# Shaping a minibinder against a herring BTLA-like protein

Our target was the B- and T-lymphocyte attenuator-like protein of the Atlantic herring, Clupea harengus, or possibly one domain of it. The site lay mostly on beta strands, which offered exposed backbone for hydrogen bonding and a mix of aromatic, aliphatic and polar side chains.

The target sequence: MRMKEQPAMKTLLALLLWCIICPDGNAEDDECSPYVRVRRDTVWKVLEMSTLTLSCPVIYCEEPPVVTWCKLMDVENCTSLSENPNVRIWQQMPNNTEENLTISYMVIQKITKNDSGLYRCSGSAYAPGRPIRVNVTGK

The starting binder, 81 residues long: MPIDLAAIEAIADGGLRATPLEDGRVLVVFASSDPDAQRAVARALRERFGDDLSRILFVYSDEDGNQVQYDEAGIDALVAQ

Computed backbone of the complex, before any changes:
């Protein structure tokens, strides 16, 4: 009886056992470095009373973080924008990307000169991104 | 009623990149820092999209390297210069 016709089964089992005894959780699993992809010295110019959309791309490792936004009032004080009624914040995954990327958008409608200043976004587990300067100009 | 992204990208021979946003707007980034080209593209966007221009956010880098963003009112102002 050729019940022994399954040498591929032994090969498959050997591969499974090899994977089980591959103790090298190697450096490849540790090489993911999550970060906020905002360039140094980013400046946005926008006309008063218009709509401004800022973007905060975040590279993540396992799950997309919740991205938050704040406005820097001074060096140590960044006021959260999540409760501001004139600001809308959401996240979306870009279409057709092969990287773990989520993008947070912050929209300010009917922007005023008082909205000028430095803004920052951060992922929940990451250091804050580089500041984004917003300059609201008159007509 | 979706914005035709290919129509946007055809305006400047590949110098425009259109990104649809989940709020129904389209972010349109122009790669040139030439002010005359920027105004010409803004004019073309207004002519092409008419009533849908309110769904366009037009972005470019100015000659100083600052990012400039215009909604419909800003596009109208840019074209009027």
């Amino acid at each position: 009886m050729r019940m022994k016709e399954q040498p591929a089964m032994k090969t498959l089992l050997a591969l499974l056992l090899w994977c089980i005894i591959c103790p090298d959780g190697n450096a490849e699993d540790d090489e993911c470095s999550p970060y906020v992809r905002v360039r140094r010295d980013t400046v946005w110019k926008v006309l008063e009373m218009s709509t401004l959309t800022l973007s905060c791309p975040v590279i993540y490792c396992e799950e997309p973080p919740v991205v938050t936004w704040c406005k820097l009032m001074d060096v140590e004080n960044c006021t959260s924008l999540s409760e501001n009624p004139n600001v809308r914040i959401w996240q979306q995954m870009p279409n057709n990307t092969e990287e773990n990327l989520t993008i947070s958008y912050m929209v300010i409608q009917k922007i005023t000169k008082n909205d000028s200043g430095l803004y920052r976004c951060s992922g929940s587990a990451y250091a804050p991104g580089r500041p984004i300067r917003v300059n609201v100009t008159g007509k | 009623m979706p914005i035709d992204l290919a129509a946007i990208e055809a305006i400047a021979d590949g110098g425009l990149r259109a990104t649809p946003l989940e709020d129904g707007r389209v972010l349109v980034v122009f790669a040139s820092s030439d002010p005359d080209a920027q105004r010409a593209v803004a004019r073309a966007l207004r002519e092409r999209f008419g009533d849908d221009l309110s769904r366009i956010l037009f972005v470019y880098s100015d000659e100083d390297g600052n990012q400039v963003q215009y909604d419909e009112a800003g596009i109208d102002a840019l074209v009027a210069q």

All the structures and outcomes here were predicted by computation, and none was measured.

At the start, the binder's fourth strand paired with the target backbone at Val43 and Lys45, while its first strand and the following loop met target Trp90, Gln92 and Tyr105. Each candidate was made from, and compared with, the best design so far, which I'll call the working design.

## D62I and D71M

The first candidate made two acidic binder residues hydrophobic. Asp62, on the third strand, formed a salt bridge with target Lys45. Asp71, in a loop, rested against target Ser50 and hydrogen-bonded to the backbone of Thr51.

Evaluating the pair suggested far poorer binding. The binder could not be placed reliably, so any explanation was an inference, but neither new side chain could have replaced those polar interactions.

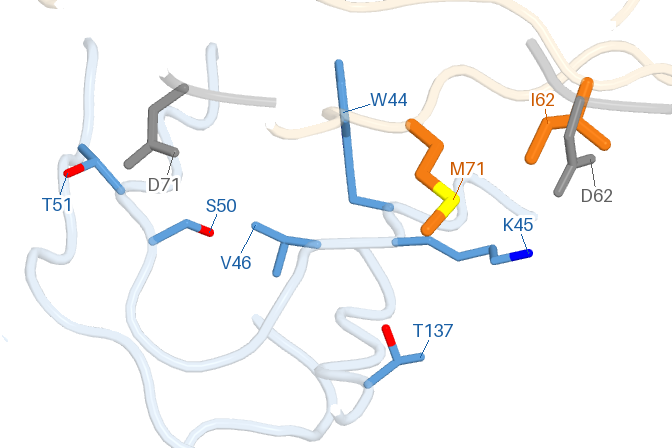
D62I and D71M overlaid on the earlier pose, with old side chains gray, new ones orange, and target residues including Lys45, Ser50 and Thr51 blue. These views use one predicted model apiece and draw its polar contacts as dashes; a bond that most other predictions lack is treated as absent in the text.

## L21R and D71Y

Binder Leu21, on the first strand, lay against target Trp90 and Tyr105. It became arginine, while Asp71, beside target Ser50 and Thr51, became tyrosine.

With these substitutions, engagement was predicted to be severely impaired, and no trustworthy pose emerged. A charge in an aromatic patch, a bulky ring at a small polar contact, or both could have been responsible.

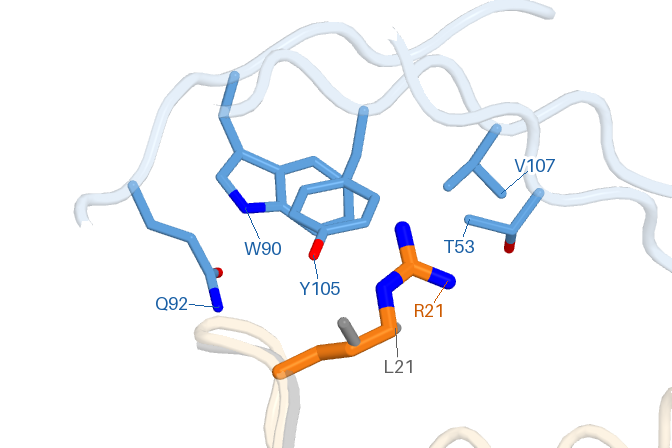
L21R overlaid on the earlier pose, near target Trp90, Gln92 and Tyr105.

## E22P and Q69V

Here proline replaced binder Glu22, a loop residue that touched target Gln92 and made a backbone hydrogen bond to it. Valine replaced Gln69, on the fourth strand, which contacted target Trp44, Leu52 and Thr53, paired backbones with Lys45, and hydrogen-bonded to the Thr53 backbone.

The short version: likely far worse binding. The new contacts were uncertain. Proline may have constrained the loop, and valine lacked glutamine's reach and polar tip.

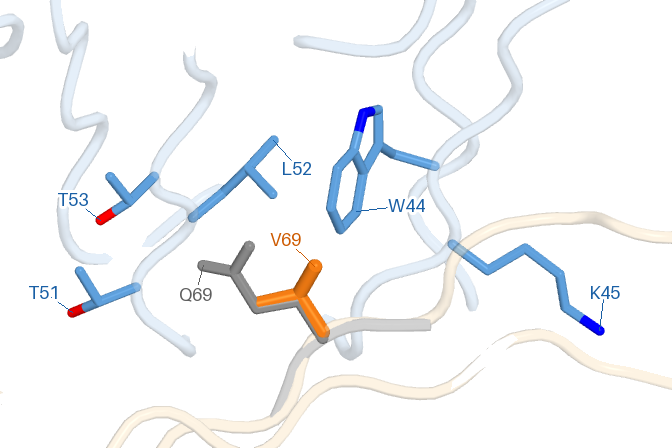
Q69V overlaid on the earlier pose, among target Trp44, Leu52 and Thr53.

## D23M and D71H

Two loop aspartates of the binder changed next. Asp23, which leaned on target Trp90, became methionine, and Asp71, at target Ser50 and Thr51, became histidine.

Predicted affinity afterward was greatly reduced. Without a dependable pose, I couldn't assign the loss to either position, though each had traded a compact acid for something larger.

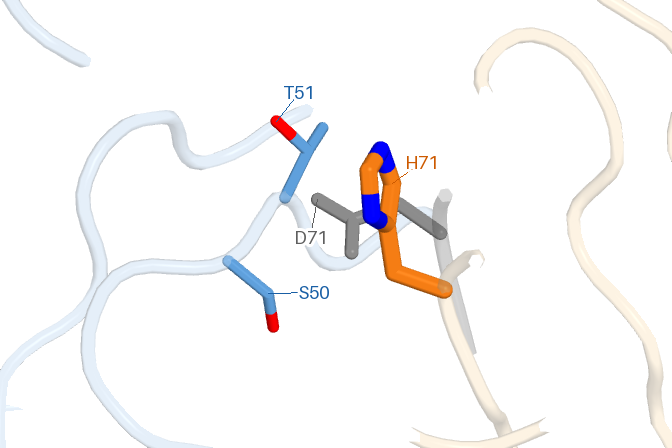
D71H beside target Ser50 and Thr51.

## Q67M and Q69F

Binder Gln67 paired its backbone with target Val43 and Lys45 and touched Trp44. It became methionine, and Gln69, which reached from target Trp44 to Thr53, became phenylalanine.

This variant lost a great deal of predicted affinity, and its placement was unclear. Hydrophobic groups can suit a neighboring tryptophan, but perhaps this strand needed its polar amides, or had no room for the ring.

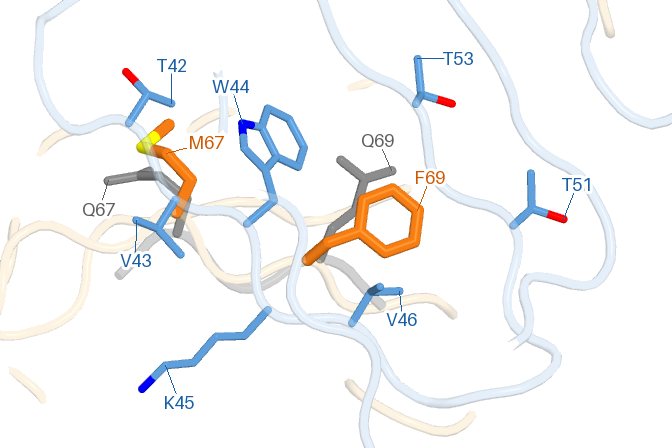
Q67M and Q69F with target Val43, Trp44, Lys45 and Thr53.

## E22Y and D71I

This candidate put tyrosine at binder Glu22, next to target Gln92, and isoleucine at Asp71, the partner of the target's Thr51 backbone.

The calculation suggested poorer binding, with no well-defined pose. Isoleucine's inability to make a side-chain hydrogen bond was one plausible cause, though the pair alone couldn't establish that.

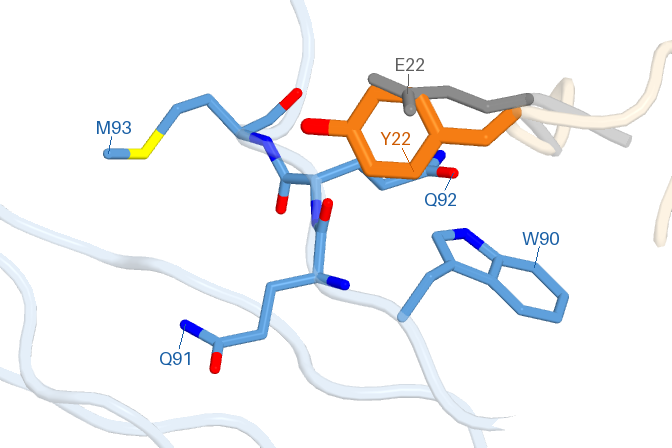
E22Y overlaid on the earlier pose, near target Trp90 and Gln92.

## T19D and D23E

Binder Thr19, on the first strand, only grazed target Tyr105. It became aspartate, while Asp23, against target Trp90, lengthened to glutamate.

Once the binder took on both, its engagement was expected to be impaired. There were no reliable contacts to tell us whether the added charge or the added length mattered.

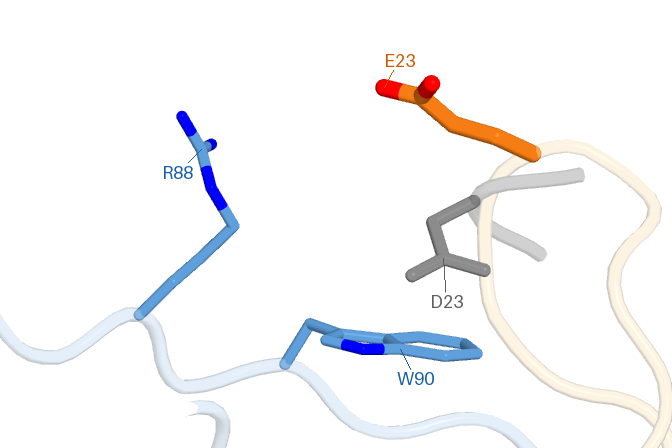
D23E beside target Arg88 and Trp90.

## Q69V

Now valine alone replaced binder Gln69, which had contacted target Trp44, Lys45, Leu52 and Thr53.

In brief, binding was likely far worse, and the pose was again unresolved. This substitution was therefore damaging even without the earlier proline. Valine could in principle still pair backbones, so I'd suspect the loss of glutamine's long side chain and its hydrogen bond to target Thr53.

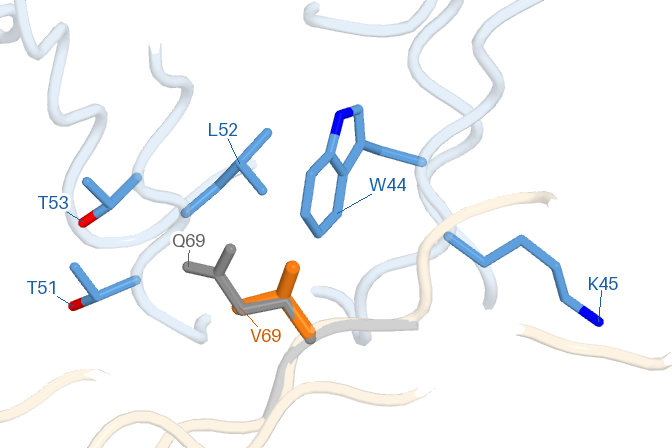
Q69V overlaid on the earlier pose, with target Trp44, Lys45, Leu52 and Thr53.

## E22Y

Tyrosine also appeared by itself, replacing binder Glu22 at its contact with target Gln92.

Computed affinity was about unchanged, and the starting binder remained the working design. Tyr22 lay against target Arg88, Trp90 and Val107 and hydrogen-bonded to Gln109. Binder Arg25 gained a hydrogen bond to target Thr51, while binder Leu27 and Leu57 met target Thr53 and Thr51, respectively.

However, binder positions 20 and 22 lost their backbone bonds to target Gln92, and binder Leu21 left target Tyr105. Gains and losses apparently canceled. That pointed to D71I, alone or in combination, as the trouble in the earlier pair.

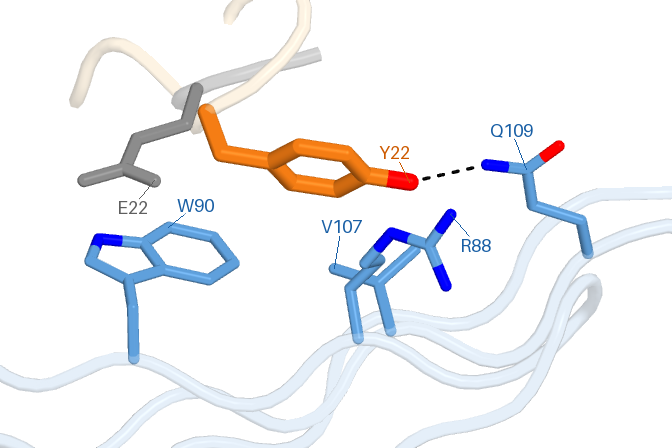
E22Y with the old binder overlaid on the new pose, near target Arg88, Trp90, Val107 and Gln109.

## E22L

The same binder glutamate, against target Gln92, next became leucine.

The E22L variant gained predicted affinity and became the working design. Leu22 kept both the contact and the backbone bond with target Gln92 and added packing against Trp90. Elsewhere, binder Leu57 met target Thr53. Leucine seemed to reach the tryptophan's hydrophobic surface without sacrificing the Gln92 interactions, as tyrosine had.

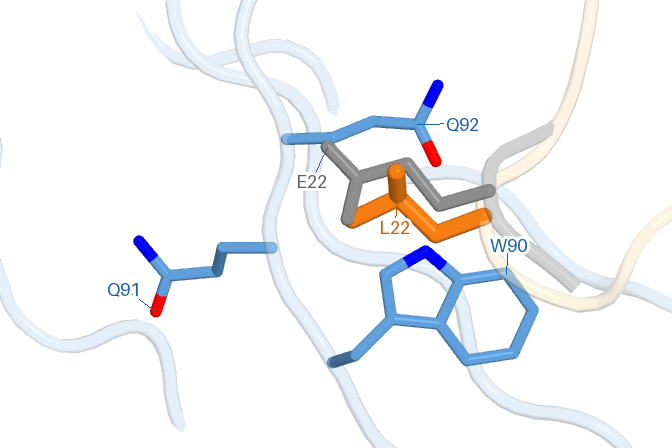
E22L with target Trp90, Gln91 and Gln92.

## L57I

Binder Leu57, on the third strand, now rested on target Thr53. It changed to its isomer, isoleucine.

Evaluation suggested far better binding, so L57I joined E22L in the working design. Ile57 only brushed target Thr53, and binder Asp71 regained its packing against target Ser50. Those contacts hardly explained so large a gain. Isoleucine generally favors beta strands, so it may have steadied the binder's sheet.

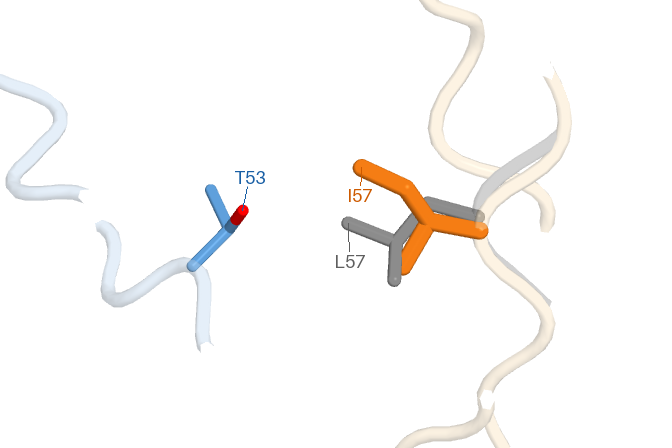
L57I beside target Thr53.

## R25E

In the working design, Arg25 on the binder's second strand hydrogen-bonded to target Thr53. Glutamate reversed its charge.

With that substitution, engagement was predicted to suffer badly. Glu25 made only glancing contact with target Arg88. Binder Leu22 also lost its backbone bond to target Gln92, and binder Asp23 came off target Trp90, suggesting that arginine had helped position the neighboring loop.

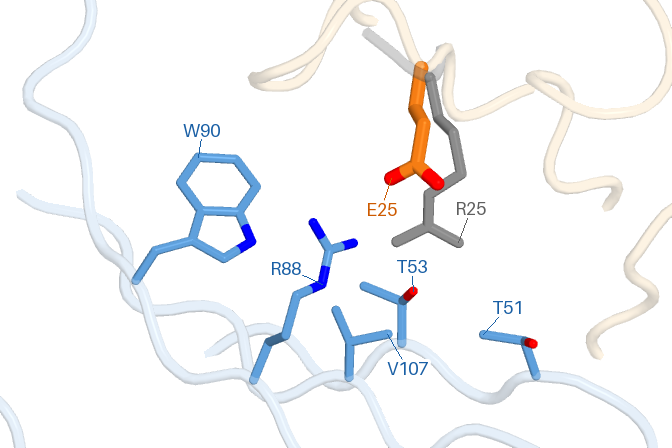
R25E among target Thr51, Thr53, Arg88 and Trp90.

## R25D

Aspartate, a shorter acid, then took the place of binder Arg25 opposite target Thr53.

The verdict: likely far worse binding. Asp25 found no lasting contact with the target. Both acids lacked arginine's length, positive charge and hydrogen-bond donors, and any of these might have mattered.

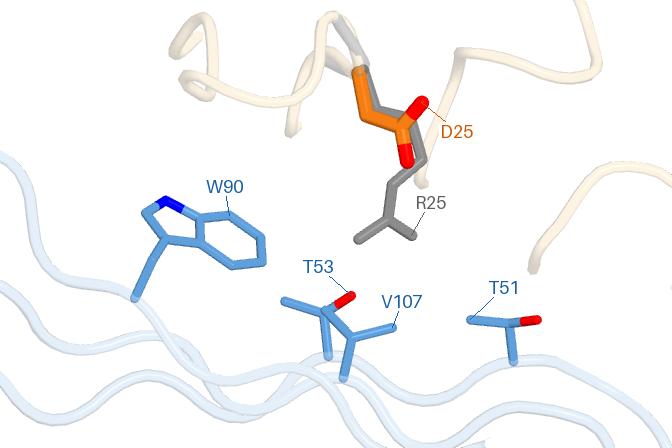
R25D with target Thr51, Thr53, Trp90 and Val107.

## D62S and Q69N

These substitutions shrank two binder side chains while keeping them polar. Serine replaced Asp62, the salt-bridge partner of target Lys45, and asparagine replaced Gln69, which reached the target's Thr53 backbone.

Modelled affinity fell sharply, and no convincing pose remained. Serine could not supply the charge, and asparagine may have held its amide too far from the target, though the two effects weren't separated.

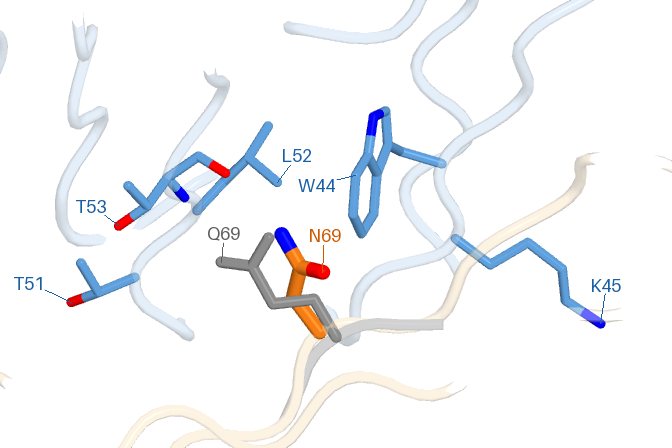
Q69N overlaid on the earlier pose, near target Trp44, Leu52 and Thr53.

## G74E

Gly74, in the binder's fourth helix, lay just within reach of target Leu47. It became glutamate.

This variant lost much of its predicted affinity. The binder adopted a different pose, in which Glu74 had no consistent target contact. Perhaps the earlier arrangement couldn't accommodate a larger, charged residue near that leucine.

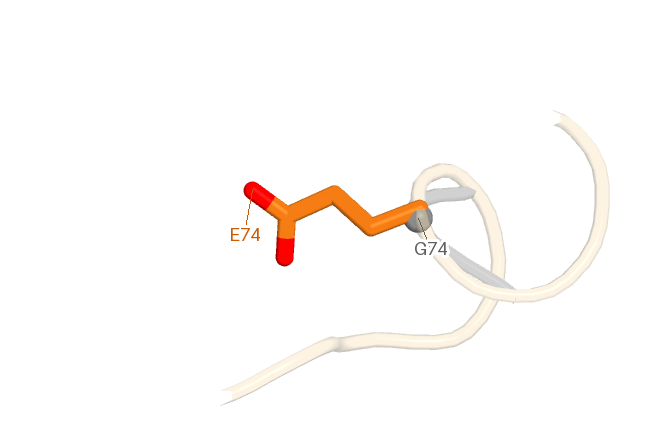
G74E with the old binder overlaid on the new pose and no target residue close enough to draw.

## Q67N and A77F

Binder Gln67, paired with target Val43 and Lys45 and touching Trp44, shortened to asparagine. Ala77, in the binder's fourth helix, had no stable target contact and became phenylalanine.

Assessing the pair suggested better binding, and both substitutions entered the working design. Asn67 kept the earlier contacts and added a hydrogen bond to the target's Val43 backbone. Binder Phe77 reached target Leu47 and Lys139, whose hydrocarbon portions could suit an aromatic ring. Either substitution, or both, might have supplied the gain.

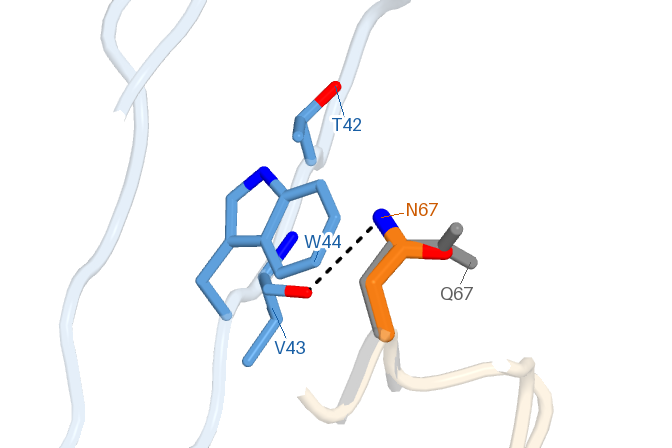
Q67N with target Thr42, Val43 and Trp44.

## E22L, L57I, Q67N and A77F together

The best design overall carried these four substitutions. It was predicted to bind far better than the start, with a confidently modelled interface.

Its sequence: MPIDLAAIEAIADGGLRATPLLDGRVLVVFASSDPDAQRAVARALRERFGDDLSRIIFVYSDEDGNNVQYDEAGIDFLVAQ

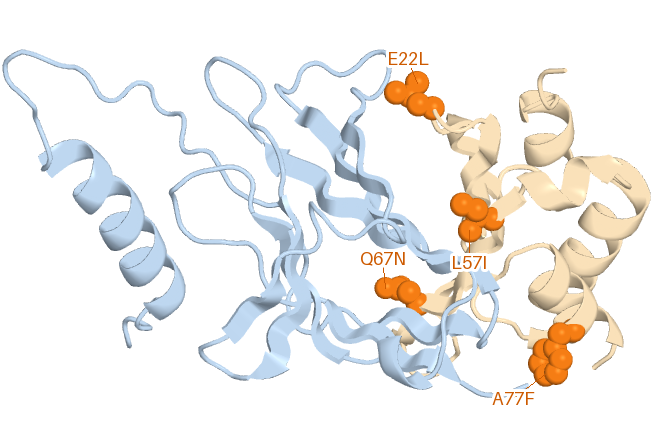
The whole final complex, with the target pale blue, the binder pale orange, and side chains that differ from the start as orange spheres.

So what did this target want from a binder? The predictions favored a strand paired with target Val43 and Lys45, carrying amides that could reach the target backbone: asparagine at binder position 67 and, especially, glutamine at 69. They also favored well-placed hydrophobic residues, with leucine at 22 against target Trp90 and Gln92, isoleucine at 57 by target Thr53, and phenylalanine at 77 against target Leu47, although that ring was only tested alongside Asn67.

The preferred designs kept binder Arg25 for target Thr53, and acids there were strongly disfavored, as were valine at 69 and glutamate in place of Gly74. On the weaker evidence of paired substitutions, the predictions also favored keeping binder Leu21 against target Tyr105, along with three binder aspartates: Asp23 by target Arg88 and Trp90, Asp62 by target Lys45, and Asp71 by target Ser50 and Thr51, where every candidate with a bulkier residue fared worse.